Researcher: Which surface of the target does this binder cover?

Modeller: A patch of dihydrofolate reductase from Araneoidea spiders, where a helix and neighbouring loops present hydrophobic side chains among lysines and arginines. Every structure and effect on binding here is a computer prediction, not a measurement.

Researcher: The target sequence is: MQNSKMALHIIAAACENMGIGQKGQLPWRLKTEMAFFKEKTLTTQCEGKQNAVIMGRKTWFSMPEKYRPLPGRINIVLTTTQLDLKGPDYVTDSFEKAVEWLQSPSMKDKVDKIFVIGGEAVYKIAMDSDYHQIIYLTRIHKNFECDSFFPHVDPEKYSLTEPKDVPEGIQEENGIKYNYEVYIKNQKEE

The starting 64-residue minibinder is: MSRIEELDVELERLLNIIGELMFALGAMPDDYGTPAERARKRRELAAAEAEYRRVERLREEAAQ

Computed backbone of the complex, before any changes:
Amino acid sequence: MQNSKMALHIIAAACENMGIGQKGQLPWRLKTEMAFFKEKTLTTQCEGKQNAVIMGRKTWFSMPEKYRPLPGRINIVLTTTQLDLKGPDYVTDSFEKAVEWLQSPSMKDKVDKIFVIGGEAVYKIAMDSDYHQIIYLTRIHKNFECDSFFPHVDPEKYSLTEPKDVPEGIQEENGIKYNYEVYIKNQKEE
Amino acid sequence: MSRIEELDVELERLLNIIGELMFALGAMPDDYGTPAERARKRRELAAAEAEYRRVERLREEAAQ
């Protein structure tokens, strides 16, 4: 049974048409947006704990090999085809098993926030879940050719919040404008 | 291979180099690696970005 009080921190950047990638790579080159990803996924509320990052197989392999696993974070890979994959802290074919492992006696005192960092299928699994959800979505104001997409953020299910822990307003780098949005999944009625 | 195709292959190679350097500098903790290694990567990134722009201009010229 899912813990409805546990929160998933879903982090993504999407261009116009909600594109997130093309051939396993980001279509844009935004240093400040990469730094935002780093800062969010590394920052913990509790000293001595680390955040977890949950990702799919394609996202794992999109990172340069010498920089995987992401340092300072607990790396979990969801895959059905390489359950013996070496490098991650945990490999499983089930999102529920990943969360269960993070809540286990061996891990619960080590883990602070749980981040979901992609790709498309893993975002959809997380967003379809009953967990509390916070979405950090960077909106990139340019159209790029993409073959993977961030799921629709349904305004009946998610509310845009005031951006307290993200930069406000329009940002610009290399002629590309973007802004940070934060959504919270609406709570079910009791 | 045509000149345009050769330039497109070079652009793709440069984008991969730029992408890895940006990941190394942007996605890693601030104390990852030595300051000298990070400074070298910043110089390599700047050089790769400059080369990308040069090849991009050549590709535009070839397409005219």
């Amino acid at each position: 049974m899912q813990n409805s009080k546990m929160a998933l921190h879903i982090i993504a950047a999407a261009c116009e048409n909600m594109g997130i990638g093309q051939k396993g790579q980001l279509p844009w080159r935004l240093k400040t947006e990469m730094a935002f990803f780093k800062e969010k996924t590394l920052t913990t509320q509790c000293e001595g704990k680390q955040n977890a990052v949950i990702m799919g197989r394609k996202t794992w392999f999109s990172m340069p090999e010498k920089y995987r696993p992401l340092p300072g974070r607990i790396n979990i890979v969801l895959t059905t085809t390489q359950l013996d994959l070496k490098g991650p802290d945990y490999v499983t074919d089930s999102f529920e098993k990943a969360v269960e492992w993070l809540q286990s006696p061996s891990m619960k005192d080590k883990v602070d926030k749980i981040f979901v960092i992609g790709g498309e299928a893993v975002y959809k699994i997380a967003m379809d879940s009953d967990y509390h959800q916070i979405i950090y979505l960077t909106r990139i104001h340019k159209n790029f050719e993409c073959d993977s997409f961030f799921p629709h953020v349904d305004p009946e299910k998610y509310s845009l919040t005031e951006p307290k822990d993200v930069p406000e307003g329009i940002q610009e780098e290399n002629g590309i404008k973007y802004n940070y949005e934060v959504y919270i999944k609406n709570q079910k009625e009791e | 291979m045509s000149r345009i195709e050769e330039l497109d292959v070079e652009l793709e190679r440069l984008l991969n180099i730029i992408g890895e350097l940006m990941f190394a500098l942007g996605a890693m903790p601030d104390d990852y690696g030595t300051p000298a290694e990070r400074a070298r990567k910043r110089r390599e990134l700047a050089a790769a970005e400059a080369e990308y722009r040069r090849v991009e201009r050549l590709r535009e010229e070839a397409a005219q």

In the binder's first helix, Leu15 touches target Arg29, while Asn16 has no steady partner. Before I order Leu15Phe/Asn16Asp, does it hurt binding?

Modeller: No, it is predicted to help, and this mutant becomes the parent. Phe15 keeps a backbone hydrogen bond to target Arg29 and also covers Pro27 and Trp28. Asp16 hydrogen-bonds to target Gln25. Either mutation could be responsible.

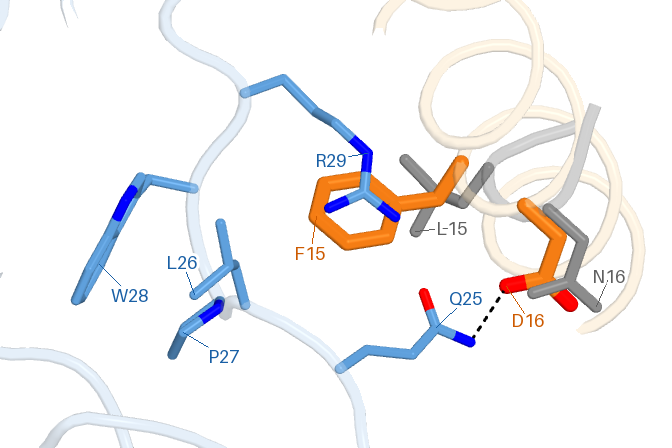
Leu15Phe/Asn16Asp, with old side chains gray, new ones orange and target Gln25 through Arg29 blue. These views use one predicted model apiece and draw its polar contacts as dashes; the description keeps to bonds found in a majority of the models.

Researcher: Binder Phe23 nestles among target Met34, Met63, Pro64, Tyr67 and Leu70, and loop residue Tyr32 against target Tyr67 and Pro71. Would Phe23Tyr/Tyr32Arg give me a better binder?

Modeller: No, a far worse one is predicted, with no reliable placement. Adding a hydroxyl and a charge to hydrophobic contacts may be costly.

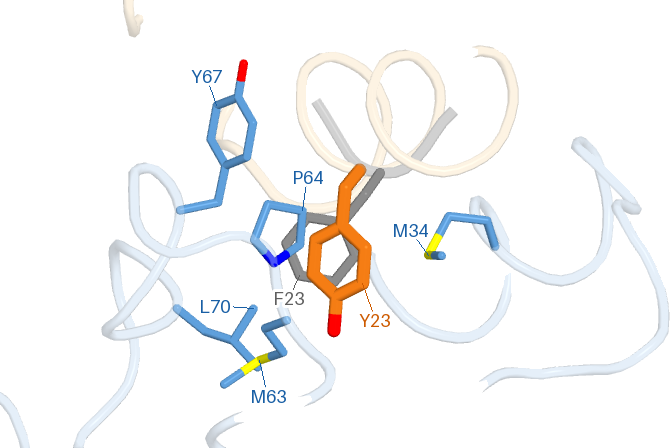
Phe23Tyr among target Met34, Met63, Pro64, Tyr67 and Leu70.

Researcher: First-helix Ala24 touches target Tyr67. Is binding diminished in Ala24Val?

Modeller: Yes, predicted binding is diminished. Valine still meets that tyrosine, but binder Met22 loses target Leu30, so the branched side chain may nudge the helix.

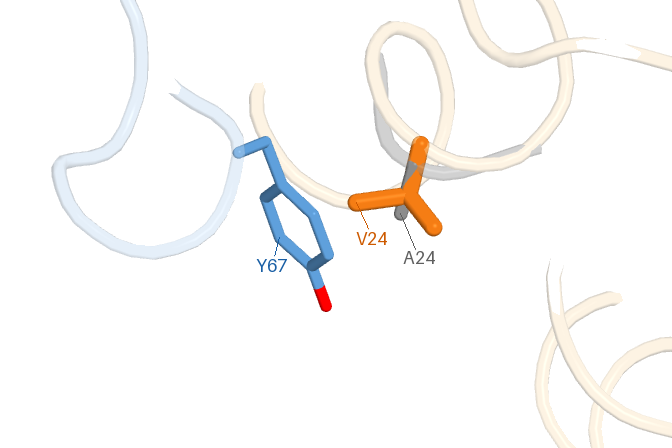
Ala24Val beside target Tyr67.

Researcher: Does Tyr32Met, replacing the ring against target Tyr67 and Pro71, hurt binding?

Modeller: Yes, modelled binding suffers greatly. Methionine retains only target Pro71, and binder Asp16 and Met22 lose contacts too. The ring probably helps seat the binder.

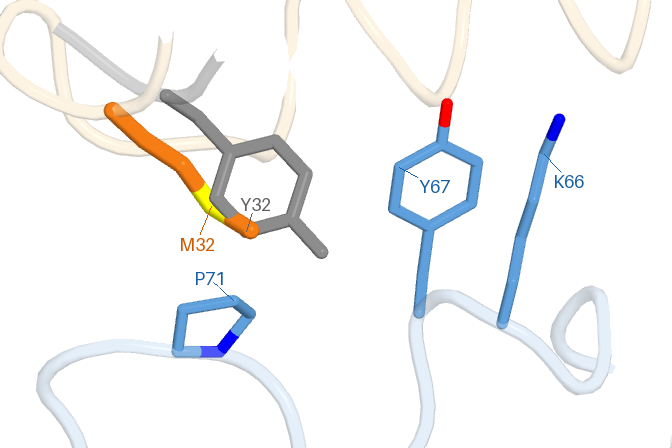
Tyr32Met beside target Lys66, Tyr67 and Pro71.

Researcher: Binder Phe15 covers target Pro27 through Arg29, and Asp16 bonds to target Gln25. Would Phe15Trp/Asp16Asn be a better binder?

Modeller: No, an equivalent one is predicted, so the parent stays. The same contacts form, suggesting that the hydrogen bond needs no charge.

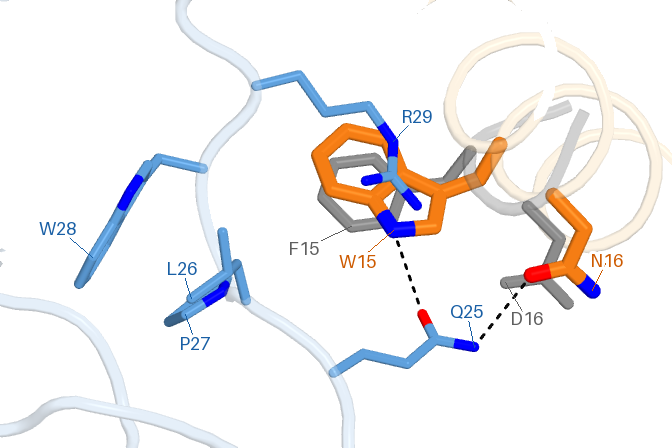
Phe15Trp/Asp16Asn along target Gln25 through Arg29.

Researcher: First-helix Ala27 touches target Met34 and makes a backbone hydrogen bond to target Arg73. Is binding diminished in Phe15Lys/Ala27Leu, which also replaces the ring over target Trp28?

Modeller: Yes, sharply in the prediction, and no dependable bound arrangement emerges. Lost aromatic packing, crowding by leucine, or both could explain it.

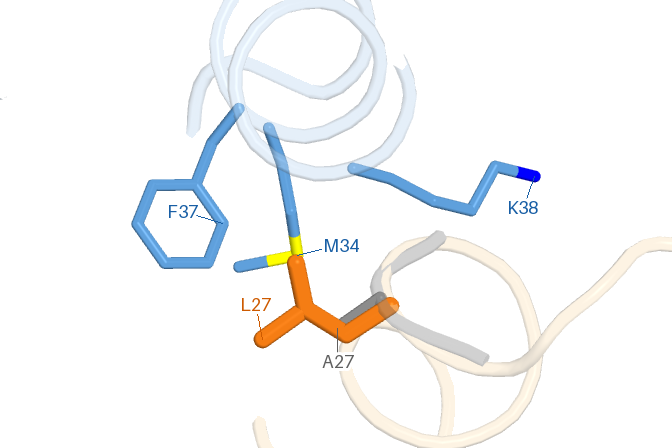
Ala27Leu near target Met34, Phe37 and Lys38.

Researcher: First-helix Met22 lies along target Arg29, Leu30 and Lys31. Before I order Met22Glu/Ala27Met, does it hurt?

Modeller: Yes, computed binding suffers badly. Glu22 forms a salt bridge with target Arg29 and Met27 reaches target Phe37, but binder Phe15, Asp16 and Ile18 all lose contacts. The new interactions seem to come at the expense of the helix's fit.

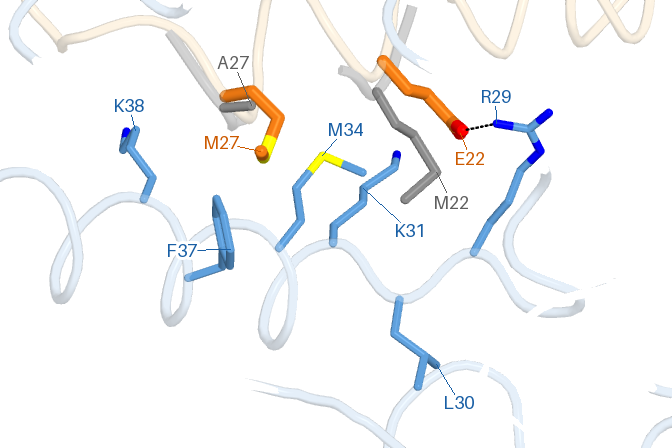
Met22Glu/Ala27Met with target Arg29, Lys31, Met34 and Phe37.

Researcher: Would Ala27Ile alone, enlarging the residue against target Met34, give a better binder?

Modeller: No, a worse one is expected. Isoleucine adds target Phe37, but binder Phe23 loses target Met34 and binder Leu45 loses target Lys31. Bulk here apparently disturbs packing elsewhere.

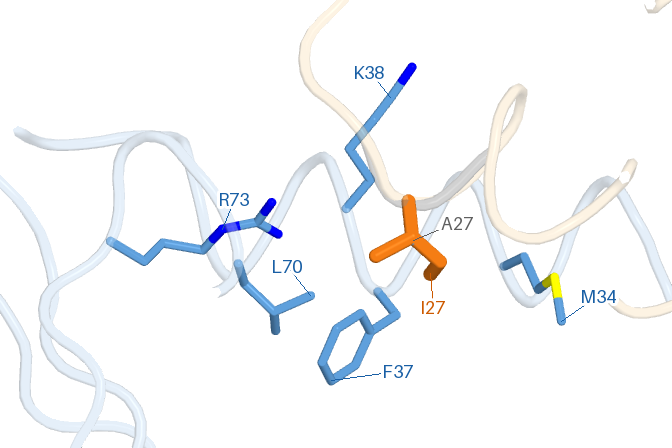
Ala27Ile among target Met34, Phe37, Lys38, Leu70 and Arg73.

Researcher: Is binding diminished by Phe15Trp alone, at the contact with target Pro27 through Arg29?

Modeller: No, it is predicted to be undiminished, and the parent keeps phenylalanine. Tryptophan covers the same residues, without the backbone hydrogen bond. The larger ring seems to offer nothing extra.

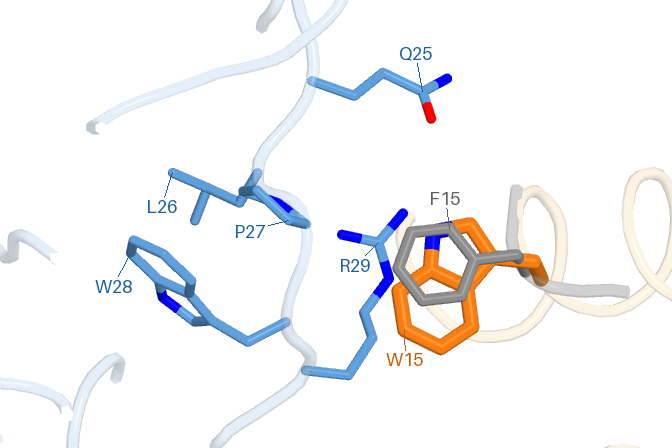
Phe15Trp along target Gln25 through Arg29.

Researcher: Binder Phe23 occupies the hydrophobic pocket around target Met63 and Leu70. Does Phe23Trp hurt binding?

Modeller: Yes, predicted binding suffers. Tryptophan keeps the same partners, so its contacts don't explain why. It may fit awkwardly, and binder Glu49 now sits near the like-charged target Glu173.

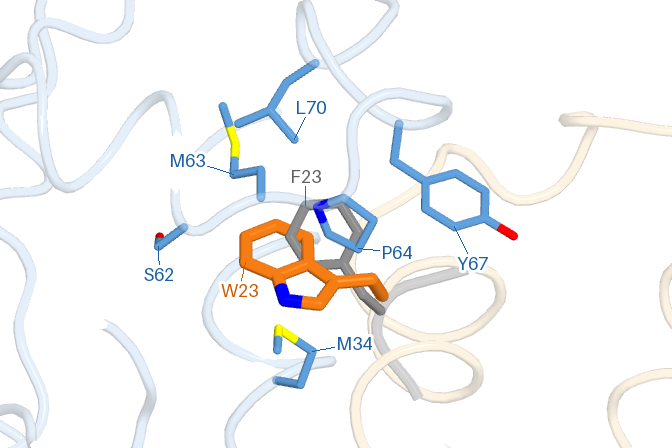
Phe23Trp among target Met34, Met63, Pro64, Tyr67 and Leu70.

Researcher: Lys41, in the binder's second helix, lies near another positive charge, target Lys66. Would ordering Lys41Leu get me a better binder?

Modeller: No, an equivalent one by prediction, so lysine stays. Leucine removes the charge pairing and only grazes target Tyr67. That repulsion probably costs little.

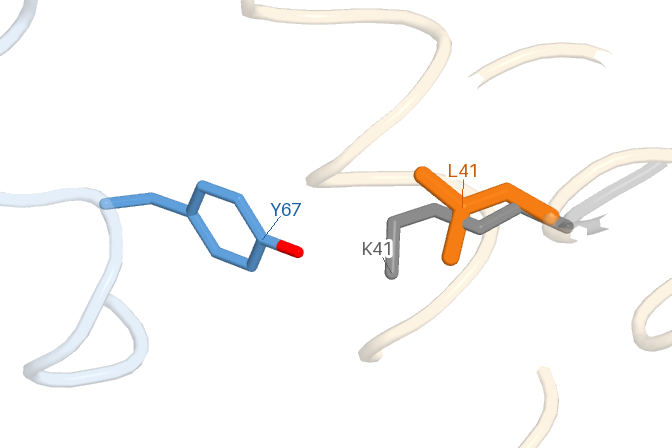
Lys41Leu near target Tyr67.

Researcher: Binder Ala27 meets target Met34, and loop residue Pro29 rests on target Leu42 and Pro71. Is binding diminished in Ala27Gln/Pro29Tyr?

Modeller: Yes, modelled binding falls steeply. Gln27 hydrogen-bonds to target Arg73 and the Met34 backbone and packs more widely, but Tyr29 abandons proline's partners and just brushes target Tyr67. Crowding or a reshaped loop could outweigh the gains.

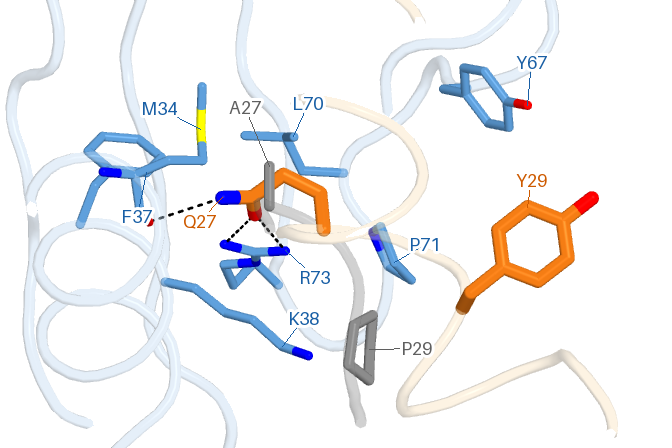
Ala27Gln/Pro29Tyr with target Met34, Phe37, Tyr67, Pro71 and Arg73.

Researcher: Before I order Met22Ile, changing the residue along target Arg29, Leu30 and Lys31, does it hurt binding?

Modeller: No, it is predicted to help, and it joins the parent. Isoleucine trades target Leu30 for Met34. A less flexible hydrophobic side chain may fit here more economically.

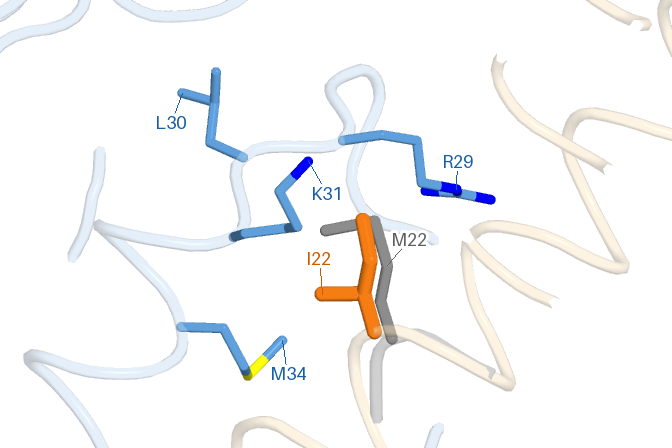
Met22Ile beside target Arg29, Leu30, Lys31 and Met34.

Researcher: First-helix Gly26 hardly reaches target Met34, Ala35 and Lys38. Would Gly26Tyr give a better binder than I have now?

Modeller: Yes, a better one is predicted, and it is carried forward. Tyrosine lies against target Lys31, Met34 and Ala35, probably filling empty space. Replacing glycine may also steady the helix.

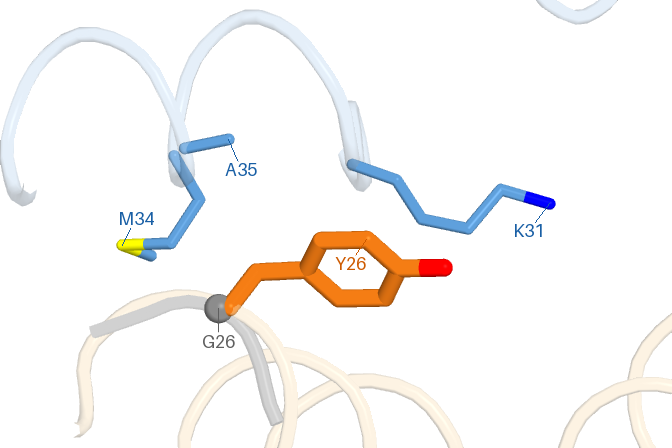
Gly26Tyr beside target Lys31, Met34 and Ala35.

Researcher: Met28, in the binder's loop, leans on target Tyr67 and Pro71. Is binding diminished in Met28Glu?

Modeller: Yes, computed binding is greatly diminished. Glutamate keeps those partners, but binder Tyr32 loses target Tyr67. A carboxylate prefers water and likely suits this hydrophobic patch poorly.

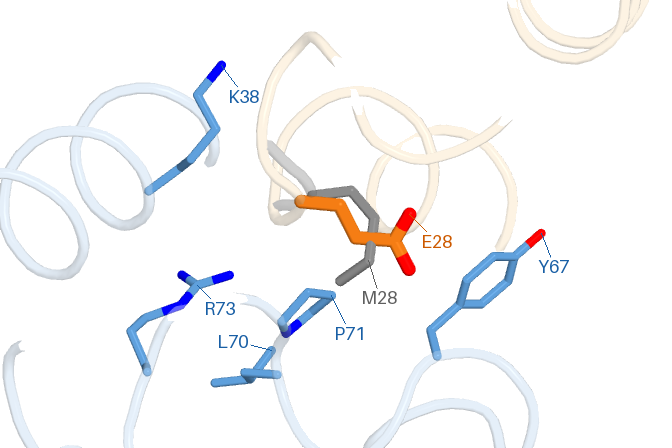
Met28Glu near target Lys38, Tyr67, Pro71 and Arg73.

Researcher: Binder Ala24 touches target Tyr67, and second-helix Glu49 forms a salt bridge with target Lys31. Does Ala24Lys/Glu49Lys hurt binding?

Modeller: Yes, predicted binding suffers severely, and the mutant cannot be placed with confidence. Lys24 may crowd the interface and Lys49 may repel target Lys31, but their effects cannot be separated.

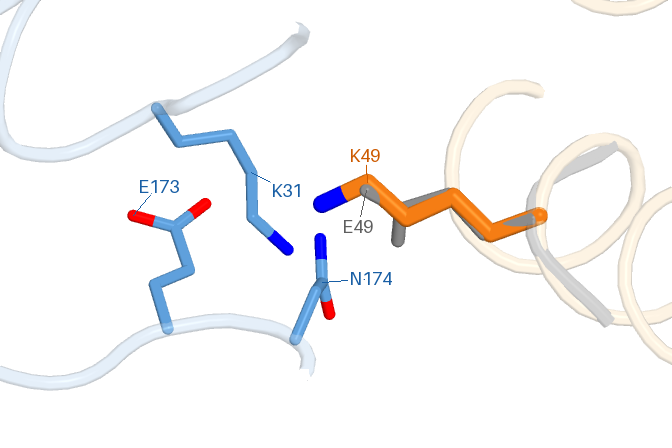
Glu49Lys, laid onto the parent's pose, near target Lys31, Glu173 and Asn174.

Researcher: Binder Tyr26 covers target Lys31, Met34 and Ala35, while loop residue Asp30 pairs with target Lys38, near Glu39. Would Tyr26Asp/Asp30Asn give me a better binder?

Modeller: No, a far worse one is expected. Asp26 loses target Lys31, and Asn30 turns the salt bridge into a hydrogen bond. Either loss may matter.

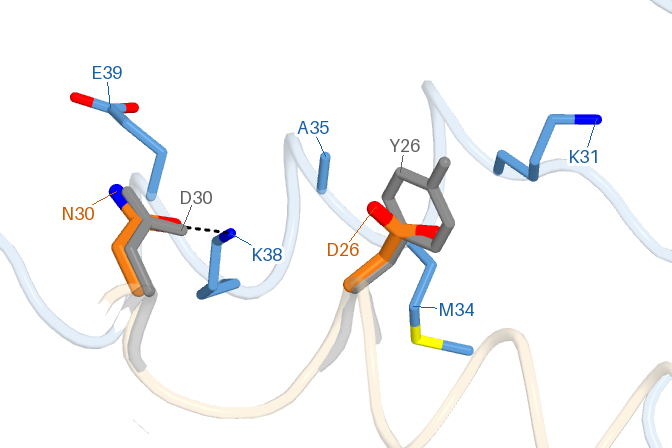
Tyr26Asp/Asp30Asn with target Lys31, Met34, Ala35, Lys38 and Glu39.

Researcher: Which design comes out best overall?

Modeller: Leu15Phe/Asn16Asp/Met22Ile/Gly26Tyr, which has a confidently modelled interface and is predicted to bind far better than the start. Its sequence is: MSRIEELDVELERLFDIIGELIFALYAMPDDYGTPAERARKRRELAAAEAEYRRVERLREEAAQ

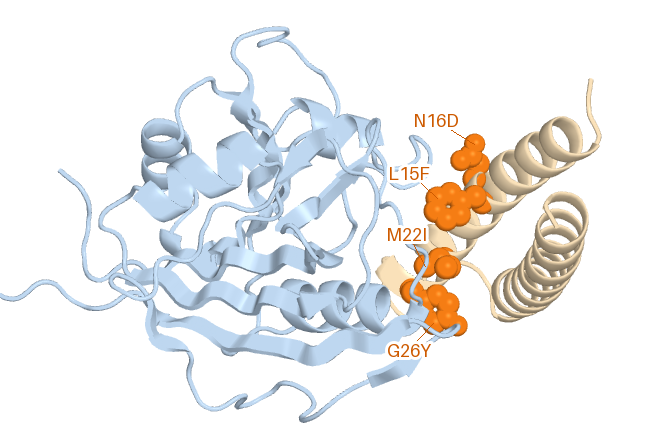
The whole final complex, target pale blue and binder pale orange, with side chains that differ from the start as orange spheres.

Researcher: What does this target want from a binder?

Modeller: The predictions favor well-fitted hydrophobic side chains: binder Phe23 in the pocket, Ile22 and Tyr26 against the target helix, and Met28 and Tyr32 over target Tyr67 and Pro71. They also favor an aromatic residue at binder position 15 together with aspartate or asparagine at 16. Binder Pro29 and the salt bridges from Asp30 and Glu49 look worth keeping, though that evidence comes only from paired mutations.

They disfavor enlarging binder Ala24, Ala27 or Phe23, removing the ring at 32, and putting charge into the hydrophobic contacts. On this surface, extra bulk appears to pay where there is a gap to fill, as at binder position 26.